Interviewer: What surface does this antibody Fv cover?

Designer: A largely helical patch on the mannose/fructose/sorbose-specific phosphotransferase system IIA component from Bacillota, where hydrophobic side chains lie among charged ones and loops form the edge. The structures and binding effects here all come from computation, not measurement.

Interviewer: Here is the target: MINILITTHGELAKGIVNSAKMIIGKFENVEYLVFDETMGISIYEEKLAQILMNVDEERQWLIFTDILGGTPFNTVSKFSFNNDNIAVFYGINLPLLMEAILTKEGKKVQEMAQSLIKTLPDTAGLSTI

And the starting design, our first baseline: VH: QVQLQQSAAELARPGASVKMSCKASGYFNPFDVMHWIKQRPGQGLEWIGYILFLFGTTEYNQKFRDKTTLTADKSSSTAYMQLSSLTSEDSAVYYCARFIFGPQELDYWGQGTLVTVSA VL: QAVVTQESALTTSPGETVTLTCRSSTGDATDFDYANWVQEKPDHLFTGLIGGNNKRVPGVPARFSGSLIGDKAALTITGAQTEDEAIYFCALIYLLRTVFGGGTKLTVL

Structure prediction before any mutation:
């Protein structure tokens, strides 16, 4: 089972999940964690640990962050280090999240991550119309 | 407006494979979804599966998972369905239908491709 | 696997209002996100009517409306016309996975 966590600076995580619900309807095993400017890194890390405490071979996590090297990315990387049951992306966008939700059933998280990498160039672009 | 043009009728022997097409003409968004639907004579509609053009993402009705392969060419706005290991139970009309996420609707349907499986 | 149930047949008259219904075998409206309604006319002519529970496909006459009523999806034809004689399928959709009802034959006398 793949669980999805979106964690970002500010309300982006909540907003992108809400946008996905609007477009594709209800879905399960998708959570968000906002890192807001009033939150200390210790509190954020504690909340993240509570979400990820159930990680094992049967309960895997695909984590989306906003920017490379930001607090969400750096903190989740502590949990993903030497742990094949967690995969981490940076640069979340709506098409990427939608693809992840639609195709996560029946996969291992590392397999899912390899599939998603192939889609990244098509998730954003300059209109030719 | 969008029109879905399906390939011509197929006559096949048991055990063979057939591959049919569904081409969208007019405005077509790569984020659109193509559904495939089976209708046997005098029977209702059976959902086979879908393909999302943008990524080639597919999902199948469990009944058809080992029978069916969906592919797409987003540059030509064409979806394909291959049926393998044909039996008489596969004799039917097969439809493509477009789904669009905004209004969450199956708006346009192809004219159908008749598949006849006979010895 | 869920079964989607529709009336097998309904009869109405020109100018009358008729409502077709559609539900999942579990009887719970939360088993799907979106209901769609599709019309089949003679010679396998399929046309989308309603998507997203209640949104008319562009070009569909205003007499067609969709709604959710309790645990059911509904298609209402307000002021039926003789050309509305057809088979009407509902499709219940969850994460793009789709289940069609058996279809309702509407006769307009």
């Amino acid at each position: 089972m793949i669980n999805i966590l979106i964690t970002t600076h500010g309300e982006l995580a909540k907003g992108i999940v809400n946008s996905a619900k609007m477009i594709i309807g209800k879905f399960e095993n998708v959570e968000y964690l906002v890192f807001d400017e009033t939150m200390g890194i210790s509190i954020y890390e504690e909340k993240l640990a509570q979400i990820l405490m159930n990680v094992d071979e049967e309960r895997q996590w695909l984590i989306f962050t906003d920017i490379l090297g930001g607090t969400p990315f750096n903190t989740v990387s502590k949990f993903s280090f030497n742990n094949d049951n967690i995969a981490v992306f940076y640069g979340i966008n709506l098409p990427l999240l939608m693809e992840a939700i639609l195709t996560k059933e029946g996969k291992k998280v590392q397999e899912m991550a390899q599939s998603l990498i192939k889609t990244l160039p098509d998730t954003a672009g300059l209109s030719t119309i | 407006q969008v029109q879905l043009q399906q390939s011509a009728a197929e006559l096949a022997r048991p055990g063979a494979s057939v591959k049919m097409s569904c081409k969208a003409s007019g405005y077509f968004n790569p984020f659109d979804v193509m559904h495939w639907i089976k209708q046997r004579p005098g029977q209702g509609l059976e959902w086979i599966g879908y393909i999302l053009f943008l990524f080639g993402t597919t999902e199948y009705n469990q009944k058809f998972r080992d029978k069916t392969t969906l592919t797409a060419d987003k540059s030509s706005s064409t979806a394909y369905m291959q049926l393998s290991s044909l039996t008489s139970e596969d004799s039917a009309v097969y439809y493509c239908a477009r789904f669009i996420f905004g209004p969450q609707e199956l708006d346009y349907w192809g004219q159908g491709t008749l598949v006849t499986v006979s010895a | 696997q869920a079964v989607v149930t529709q009336e097998s047949a309904l009869t109405t008259s020109p100018g009358e209002t008729v409502t077709l219904t559609c539900r999942s075998s579990t009887g719970d409206a939360t088993d799907f996100d979106y209901a769609n309604w599709v019309q089949e006319k003679p010679d396998h002519l399929f046309t989308g009517l309603i998507g997203g529970n209640n949104k008319r496909v562009p070009g569909v006459p205003a007499r067609f409306s969709g709604s959710l009523i309790g645990d059911k999806a509904a298609l209402t034809i307000t002021g039926a016309q003789t050309e509305d004689e057809a088979i009407y399928f509902c499709a219940l959709i969850y994460l793009l996975r789709t289940v069609f009802g058996g279809g309702t034959k509407l006769t307009v006398l």

Numbering runs sequentially along each chain, with VH and VL marking the binder's residues. Characterise the predicted outcome of VH F31Y/F55Q.

Designer: Essentially unchanged binding, so the baseline stays. In CDR-H1, Phe31 rests on target Met98, a contact tyrosine lacks. In CDR-H2, Phe55 lies across target Glu99, Thr119, Asp122 and Thr123, whereas glutamine hydrogen-bonds to the backbone of Pro95. VH Glu59 also gains target Thr103, so new contacts may offset the lost ones.

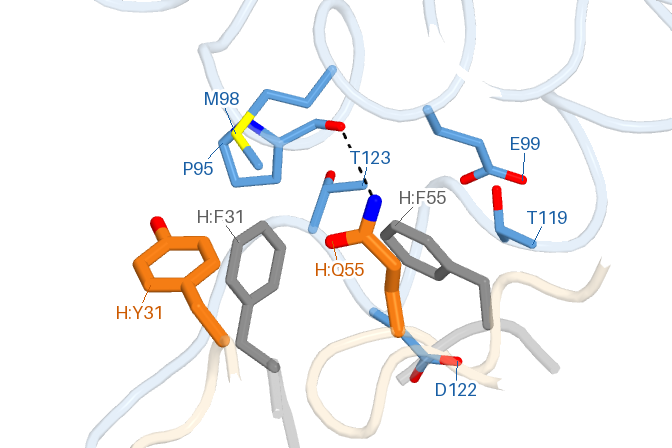
VH F31Y/F55Q near target Pro95, Met98 and Glu99, with old side chains gray, new ones orange and target residues blue. Here and below, any dashes link polar atoms that lie close in one sampled model; some don't hold up in repeat predictions, and the text doesn't count them.

Interviewer: Is VH Y50F/T57N something I'd regret ordering?

Designer: Probably; predicted binding gets worse. In CDR-H2, Tyr50 only grazes target Leu102, but Thr57 hydrogen-bonds to target Glu99 and nestles against it and Thr103. Asparagine may not reproduce that compact fit, though the mutant's placement is too uncertain to tell.

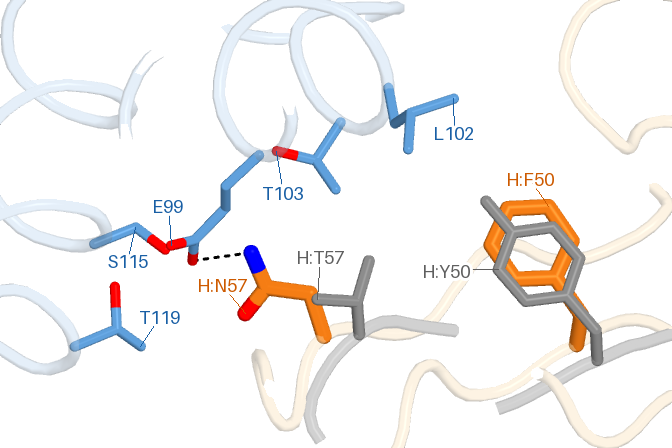
VH Y50F/T57N beside target Glu99, Leu102 and Thr103.

Interviewer: Does VL T30N/F32R bind better or worse than the baseline?

Designer: Far better in the predictions, and it becomes the baseline. In CDR-L1, Thr30's backbone hydrogen bond to target Lys26 gives way to a light touch from asparagine. Phe32 has no steady partner, while arginine brushes target Lys26 and Glu28, whose negative charge may suit it. Elsewhere, VH Gly102 gains a backbone hydrogen bond with target Ile23, and VL Leu95 meets target Ile101. Other contacts go, so the size of the gain is hard to explain.

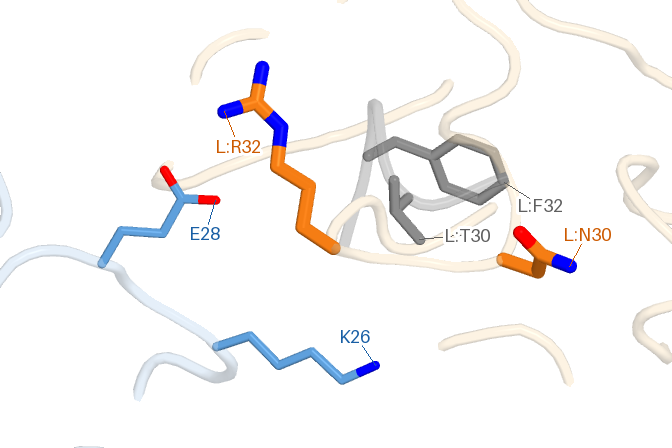
VL T30N/F32R near target Lys26 and Glu28, with the old binder laid onto the new pose.

Interviewer: Would VH F55L/Q104F hurt the grip?

Designer: No, it is predicted to improve it, and both substitutions carry forward. Leu55 keeps only target Asp122 from the ring's broad footprint. In CDR-H3, Gln104 trades a hydrogen bond to the target's Ile23 backbone for phenylalanine lying on Ile24 and Gly25, plausibly shielding that nonpolar spot from water. VH Glu59 also gains target Thr103 and a salt bridge to Lys107. Neither substitution can take sole credit.

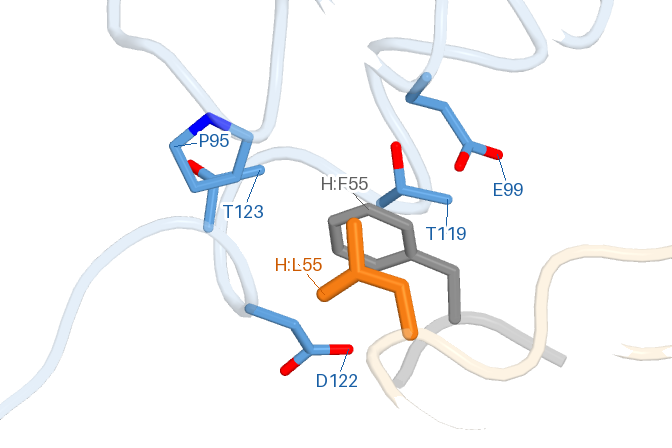
VH F55L among target Pro95, Glu99, Thr119, Asp122 and Thr123.

Interviewer: Does VL Y34R/L95K hold on more tightly?

Designer: Seemingly not; its predicted grip loosens sharply. Tyr34 in CDR-L1 only skims target Gly25 and Lys26, but Leu95 in CDR-L3 sits against target Phe27, Ile101 and Leu102. Burying lysine's charge there would probably be costly, although the mutant has no reliable placement to confirm it.

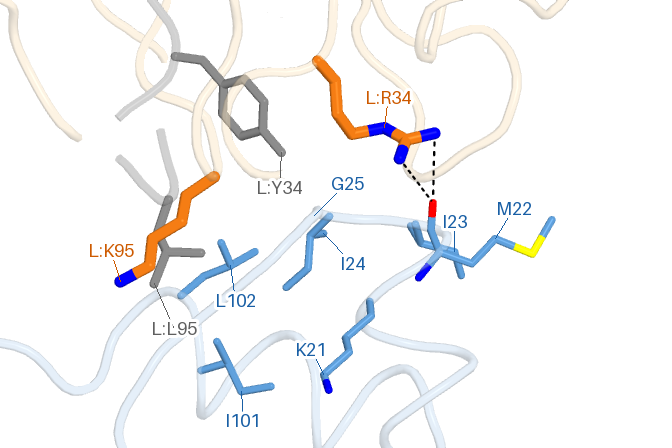
VL Y34R/L95K near target Ile24, Gly25, Ile101 and Leu102.

Interviewer: Does VH Y50M with VL Y94R retain less affinity than the baseline?

Designer: Yes, far less is predicted. VH Tyr50 loses only faint contact with target Leu102 and Thr103. VL Tyr94, in CDR-L3, leans on target Phe27 and hydrogen-bonds to the Glu28 backbone, and arginine does neither. That lost pairing of ring and hydrogen bond seems the likelier cause.

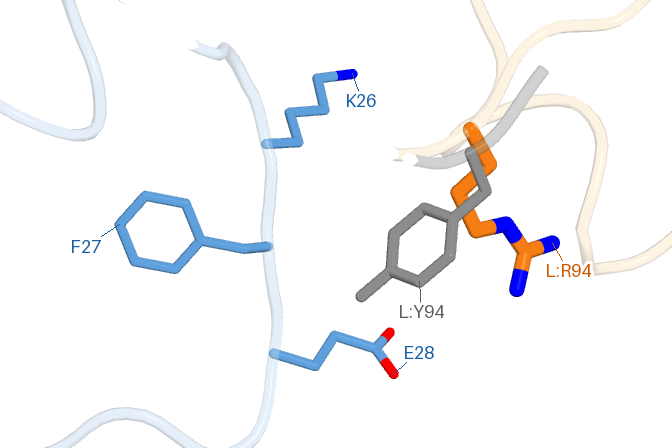
VL Y94R beside target Lys26, Phe27 and Glu28.

Interviewer: Characterise the outcome of VL Y34E/L95A.

Designer: Impaired binding, as modelled. Glu34 gives up tyrosine's light touch on the target loop. Ala95 just reaches target Leu102 and loses Phe27 and Ile101. A methyl group is probably too small for that hydrophobic cluster, and new contacts from VH Phe101 and VL Tyr94 don't appear to compensate.

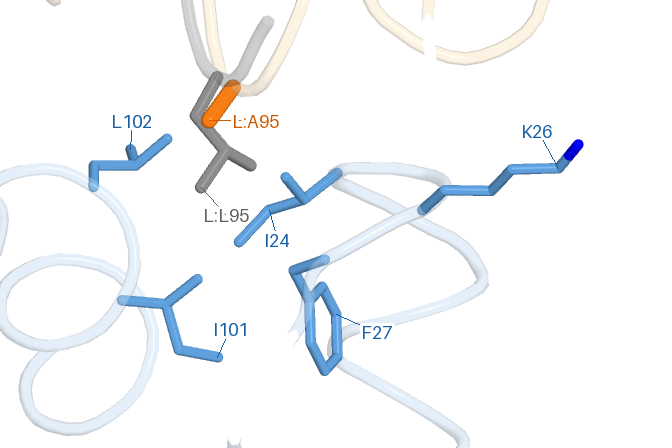
VL L95A facing target Phe27, Ile101 and Leu102.

Interviewer: Would I regret ordering VH L55S/F101L?

Designer: Probably; predicted binding gets much worse. Ser55 swaps contact with target Asp122 for a hydrogen bond to Glu99. In CDR-H3, residue 101 shifts from target Ile24 to Ile23. VH Thr57 stops pressing against target Glu99, and VH Glu59 loses Thr103 and Lys107, so a disturbed CDR-H2 may be part of the cost.

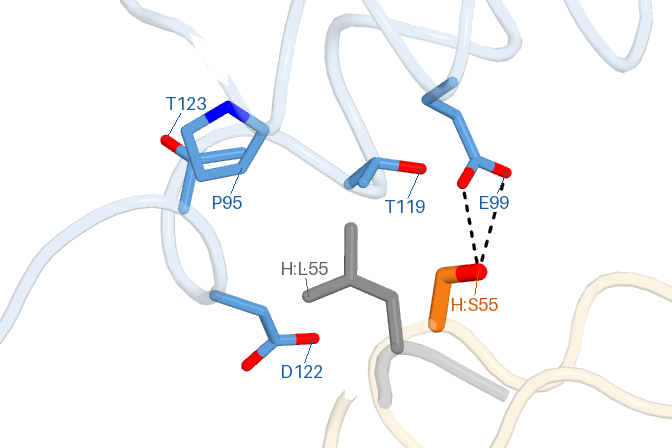
VH L55S near target Glu99 and Asp122.

Interviewer: Does VH L55I with VL L95F bind better or worse?

Designer: Far worse, by prediction. Both positions stay hydrophobic but change shape. Isoleucine branches nearer the backbone than the leucine touching target Asp122, and phenylalanine may crowd target Phe27, Ile101 and Leu102. That is conjecture, since the mutant's position on the target is unresolved.

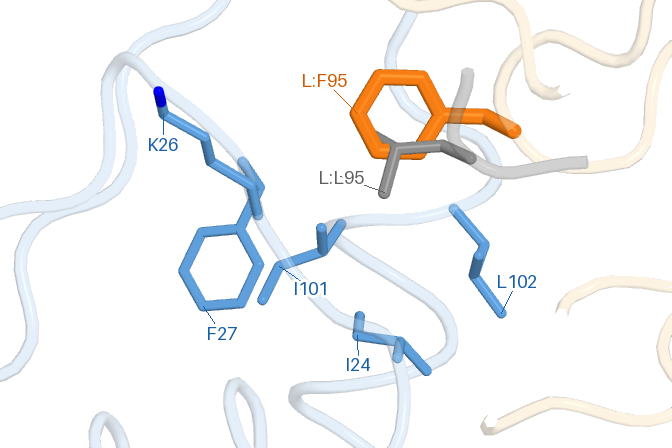
VL L95F facing target Phe27, Ile101 and Leu102.

Interviewer: Would VH L55F/E59T hurt the grip?

Designer: Yes, it is expected to weaken binding. The restored Phe55 adds target Pro95 and Thr119 to Asp122. But Thr59, also in CDR-H2, merely grazes target Leu102, without glutamate's contact with Thr103 or salt bridge to Lys107. Those losses may outweigh the ring's wider reach.

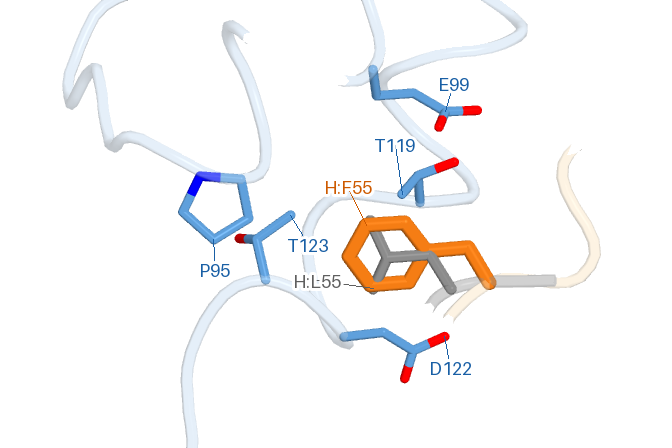
VH L55F beside target Pro95, Thr119 and Asp122.

Interviewer: Does VH E59H with VL Y94Q hold on more tightly?

Designer: Seemingly not; the modelled grip is far looser. VH His59 loses target Thr103 and Lys107, and VL Gln94 loses target Phe27 and the Glu28 backbone. VL Leu95 and Leu96 also slip off target Ile101 and Leu102, respectively. Both chains give up footholds, so I can't divide the blame.

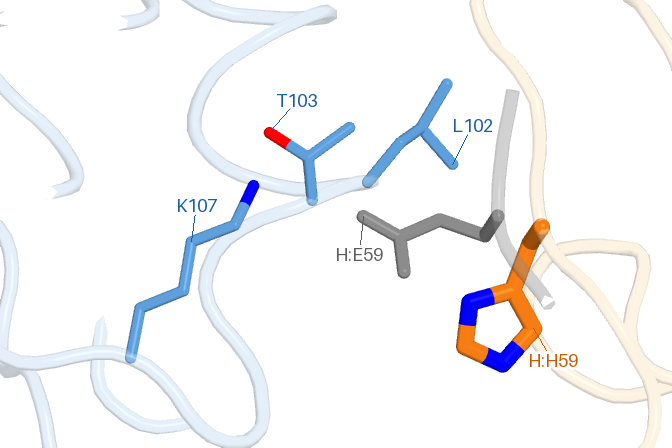
VH E59H near target Leu102, Thr103 and Lys107.

Interviewer: Does VH F101M with VL N30G/V57I retain less affinity?

Designer: No, it is predicted to hold more, and this mutant becomes the baseline. VH Phe101 touches target Ile24, while flexible methionine settles against Ile23 and Met98. VH Phe31 and Phe104 also gain target Ile23, and VH Gly102 regains its backbone hydrogen bond there. Neither VL position, 30 or 57 in CDR-L2, has steady contact before or after. A snugger fit around target Ile23 is plausible, though the VL substitutions could help indirectly.

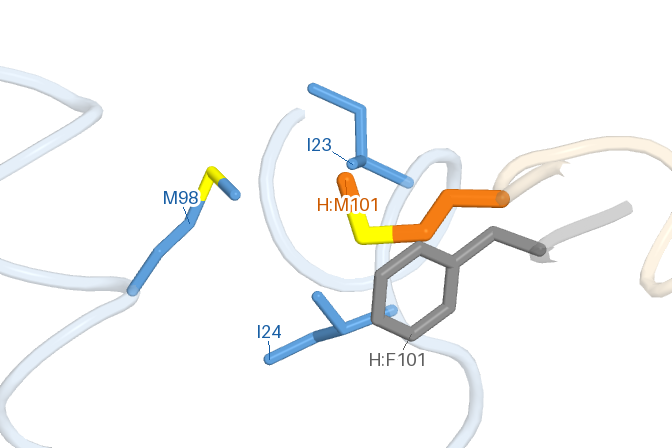
VH F101M against target Ile23, Ile24 and Met98.

Interviewer: Characterise the outcome of VH F104S with VL Y34N.

Designer: Impaired binding is the prediction. VH Phe104 covers target Ile23, Ile24 and Gly25, and VL Tyr34 now rests on Gly25 too. Neither small polar replacement keeps steady contact, and VL Leu95 loses target Ile24. That presumably leaves a nonpolar stretch exposed.

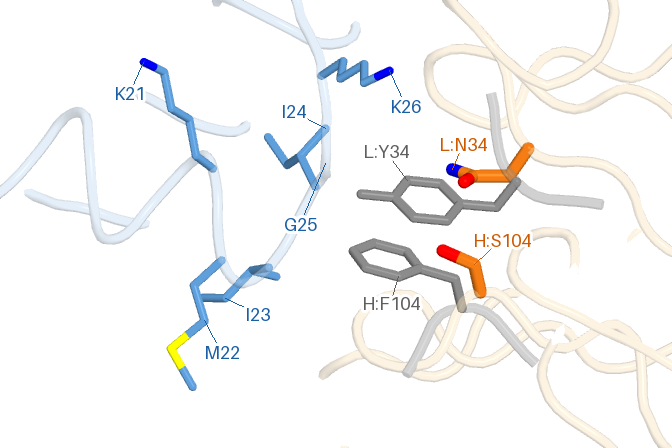
VH F104S and VL Y34N around target Ile23, Ile24 and Gly25.

Interviewer: Is VH L55Y/E59I one I'd regret?

Designer: Probably; computed binding gets worse. In this baseline Leu55 meets target Pro95, Asp122 and Thr123, and tyrosine exchanges Thr123 for Thr119. Ile59 touches target Thr103 just as glutamate does. Ring bulk or lost charge could matter, but such similar contacts don't explain the drop.

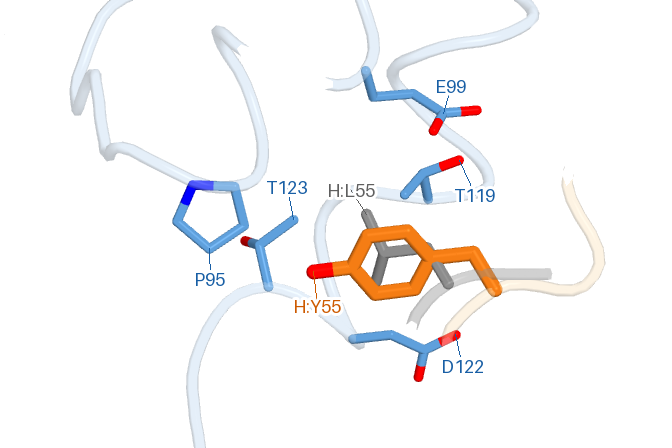
VH L55Y among target Pro95, Thr119, Asp122 and Thr123.

Interviewer: Does VH L55F/F104Y with VL Y34H bind better or worse?

Designer: Worse; predicted binding drops. VH Phe55 adds target Glu99 and Thr119. VH Tyr104 hydrogen-bonds to the target backbone at Lys21 and Met22 but leaves Ile23, while VL His34 keeps only a faint touch on Gly25. VL Asp31 gains a salt bridge to target Lys26, and VH Glu59 loses Thr103. The new polar bonds may not repay the nonpolar contact lost.

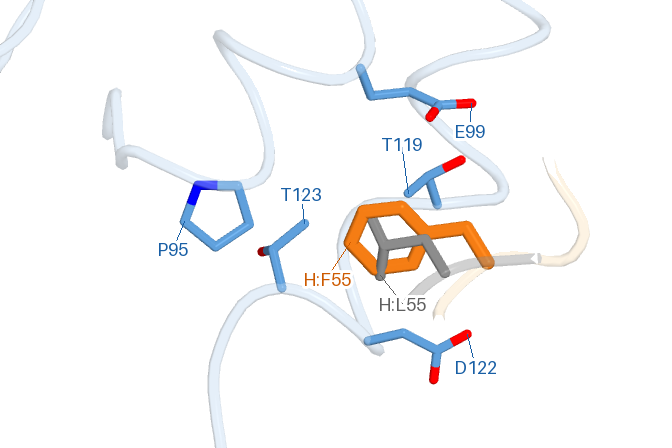
VH L55F across target Pro95, Glu99, Thr119, Asp122 and Thr123.

Interviewer: Would VH P30L with VL D31E hurt the grip?

Designer: No, predicted binding holds steady, and the baseline stays. VH residue 30, in CDR-H1, has no steady contact either way. VL residue 31, in CDR-L1, hydrogen-bonds to target Lys26 through its own backbone, which probably explains why a longer side chain matters little.

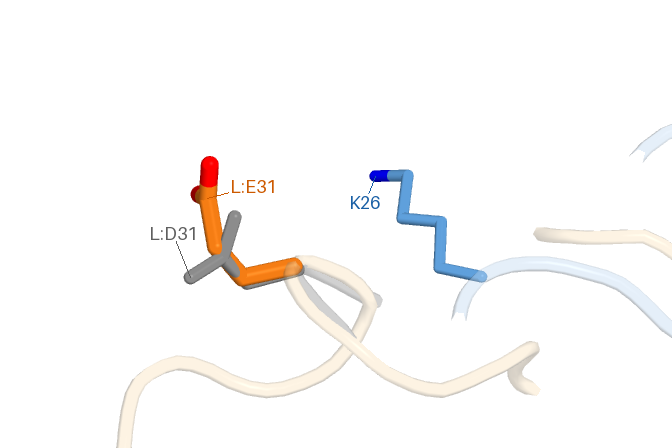
VL D31E beside target Lys26.

Interviewer: Does VL Y34E/L95V hold on more tightly?

Designer: Seemingly not; its predicted grip stays similar, so the baseline stands. Glu34 loses target Gly25. Val95 keeps target Phe27 and Ile101 and trades Ile24 for Leu102, while VL Tyr94 regains target Phe27 and the Glu28 backbone. Y34E fares worse alongside alanine at 95, which suggests valine fills the cluster better, although the baselines differ.

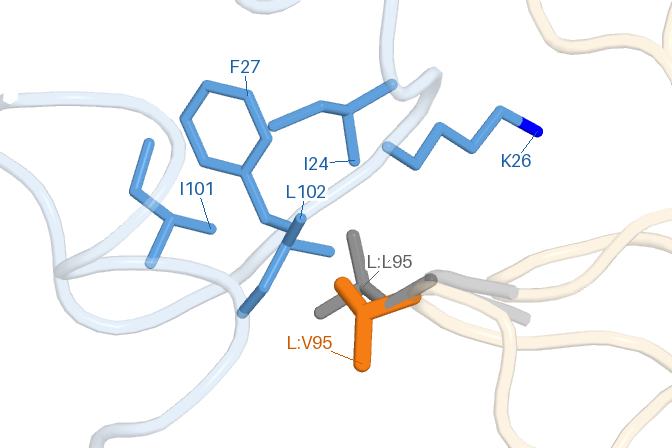
VL L95V among target Ile24, Phe27, Ile101 and Leu102.

Interviewer: Which design comes out best overall?

Designer: The one carrying VH F55L/F101M/Q104F and VL T30G/F32R/V57I. It is predicted to bind far better than the start, with a confidently modelled interface.

Its sequence is: VH: QVQLQQSAAELARPGASVKMSCKASGYFNPFDVMHWIKQRPGQGLEWIGYILFLLGTTEYNQKFRDKTTLTADKSSSTAYMQLSSLTSEDSAVYYCARFIMGPFELDYWGQGTLVTVSA VL: QAVVTQESALTTSPGETVTLTCRSSTGDAGDRDYANWVQEKPDHLFTGLIGGNNKRIPGVPARFSGSLIGDKAALTITGAQTEDEAIYFCALIYLLRTVFGGGTKLTVL

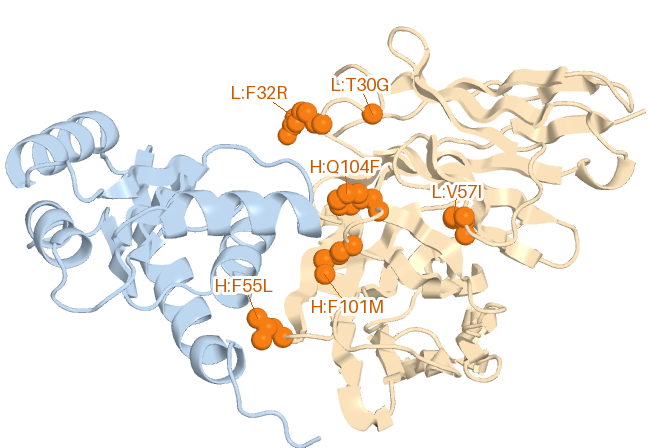
The whole final complex, with the target pale blue, the binder pale orange and side chains that differ from the start as orange spheres.

Interviewer: So what does this target want from a binder?

Designer: The predictions favor hydrophobic cover at the centre, though each position is judged from combined substitutions. VH Met101 and Phe104, helped by Phe31, cover target Ile23, Ile24, Gly25 and Met98, with VH Gly102 supplying a backbone hydrogen bond. VL 95 suits a medium aliphatic side chain, leucine or valine, against target Phe27 and Ile101, while VL Leu96 covers Leu102.

Around the rim they favor polar partners: VH Thr57 for target Glu99, VH Glu59 by Thr103, the VL Asp31 backbone for Lys26, and VL Arg32 and Arg97 for salt bridges to Glu28 and Glu105. They also favor keeping leucine at VH 55 and tyrosine at VH 50 and VL 94, while VL Tyr34 appears replaceable in at least one setting.

The mutants to avoid, as modelled, put lysine, alanine or phenylalanine at VL 95, serine or tyrosine at VH 104, or a ring back at VH 55, where touching more of the target brings no predicted gain.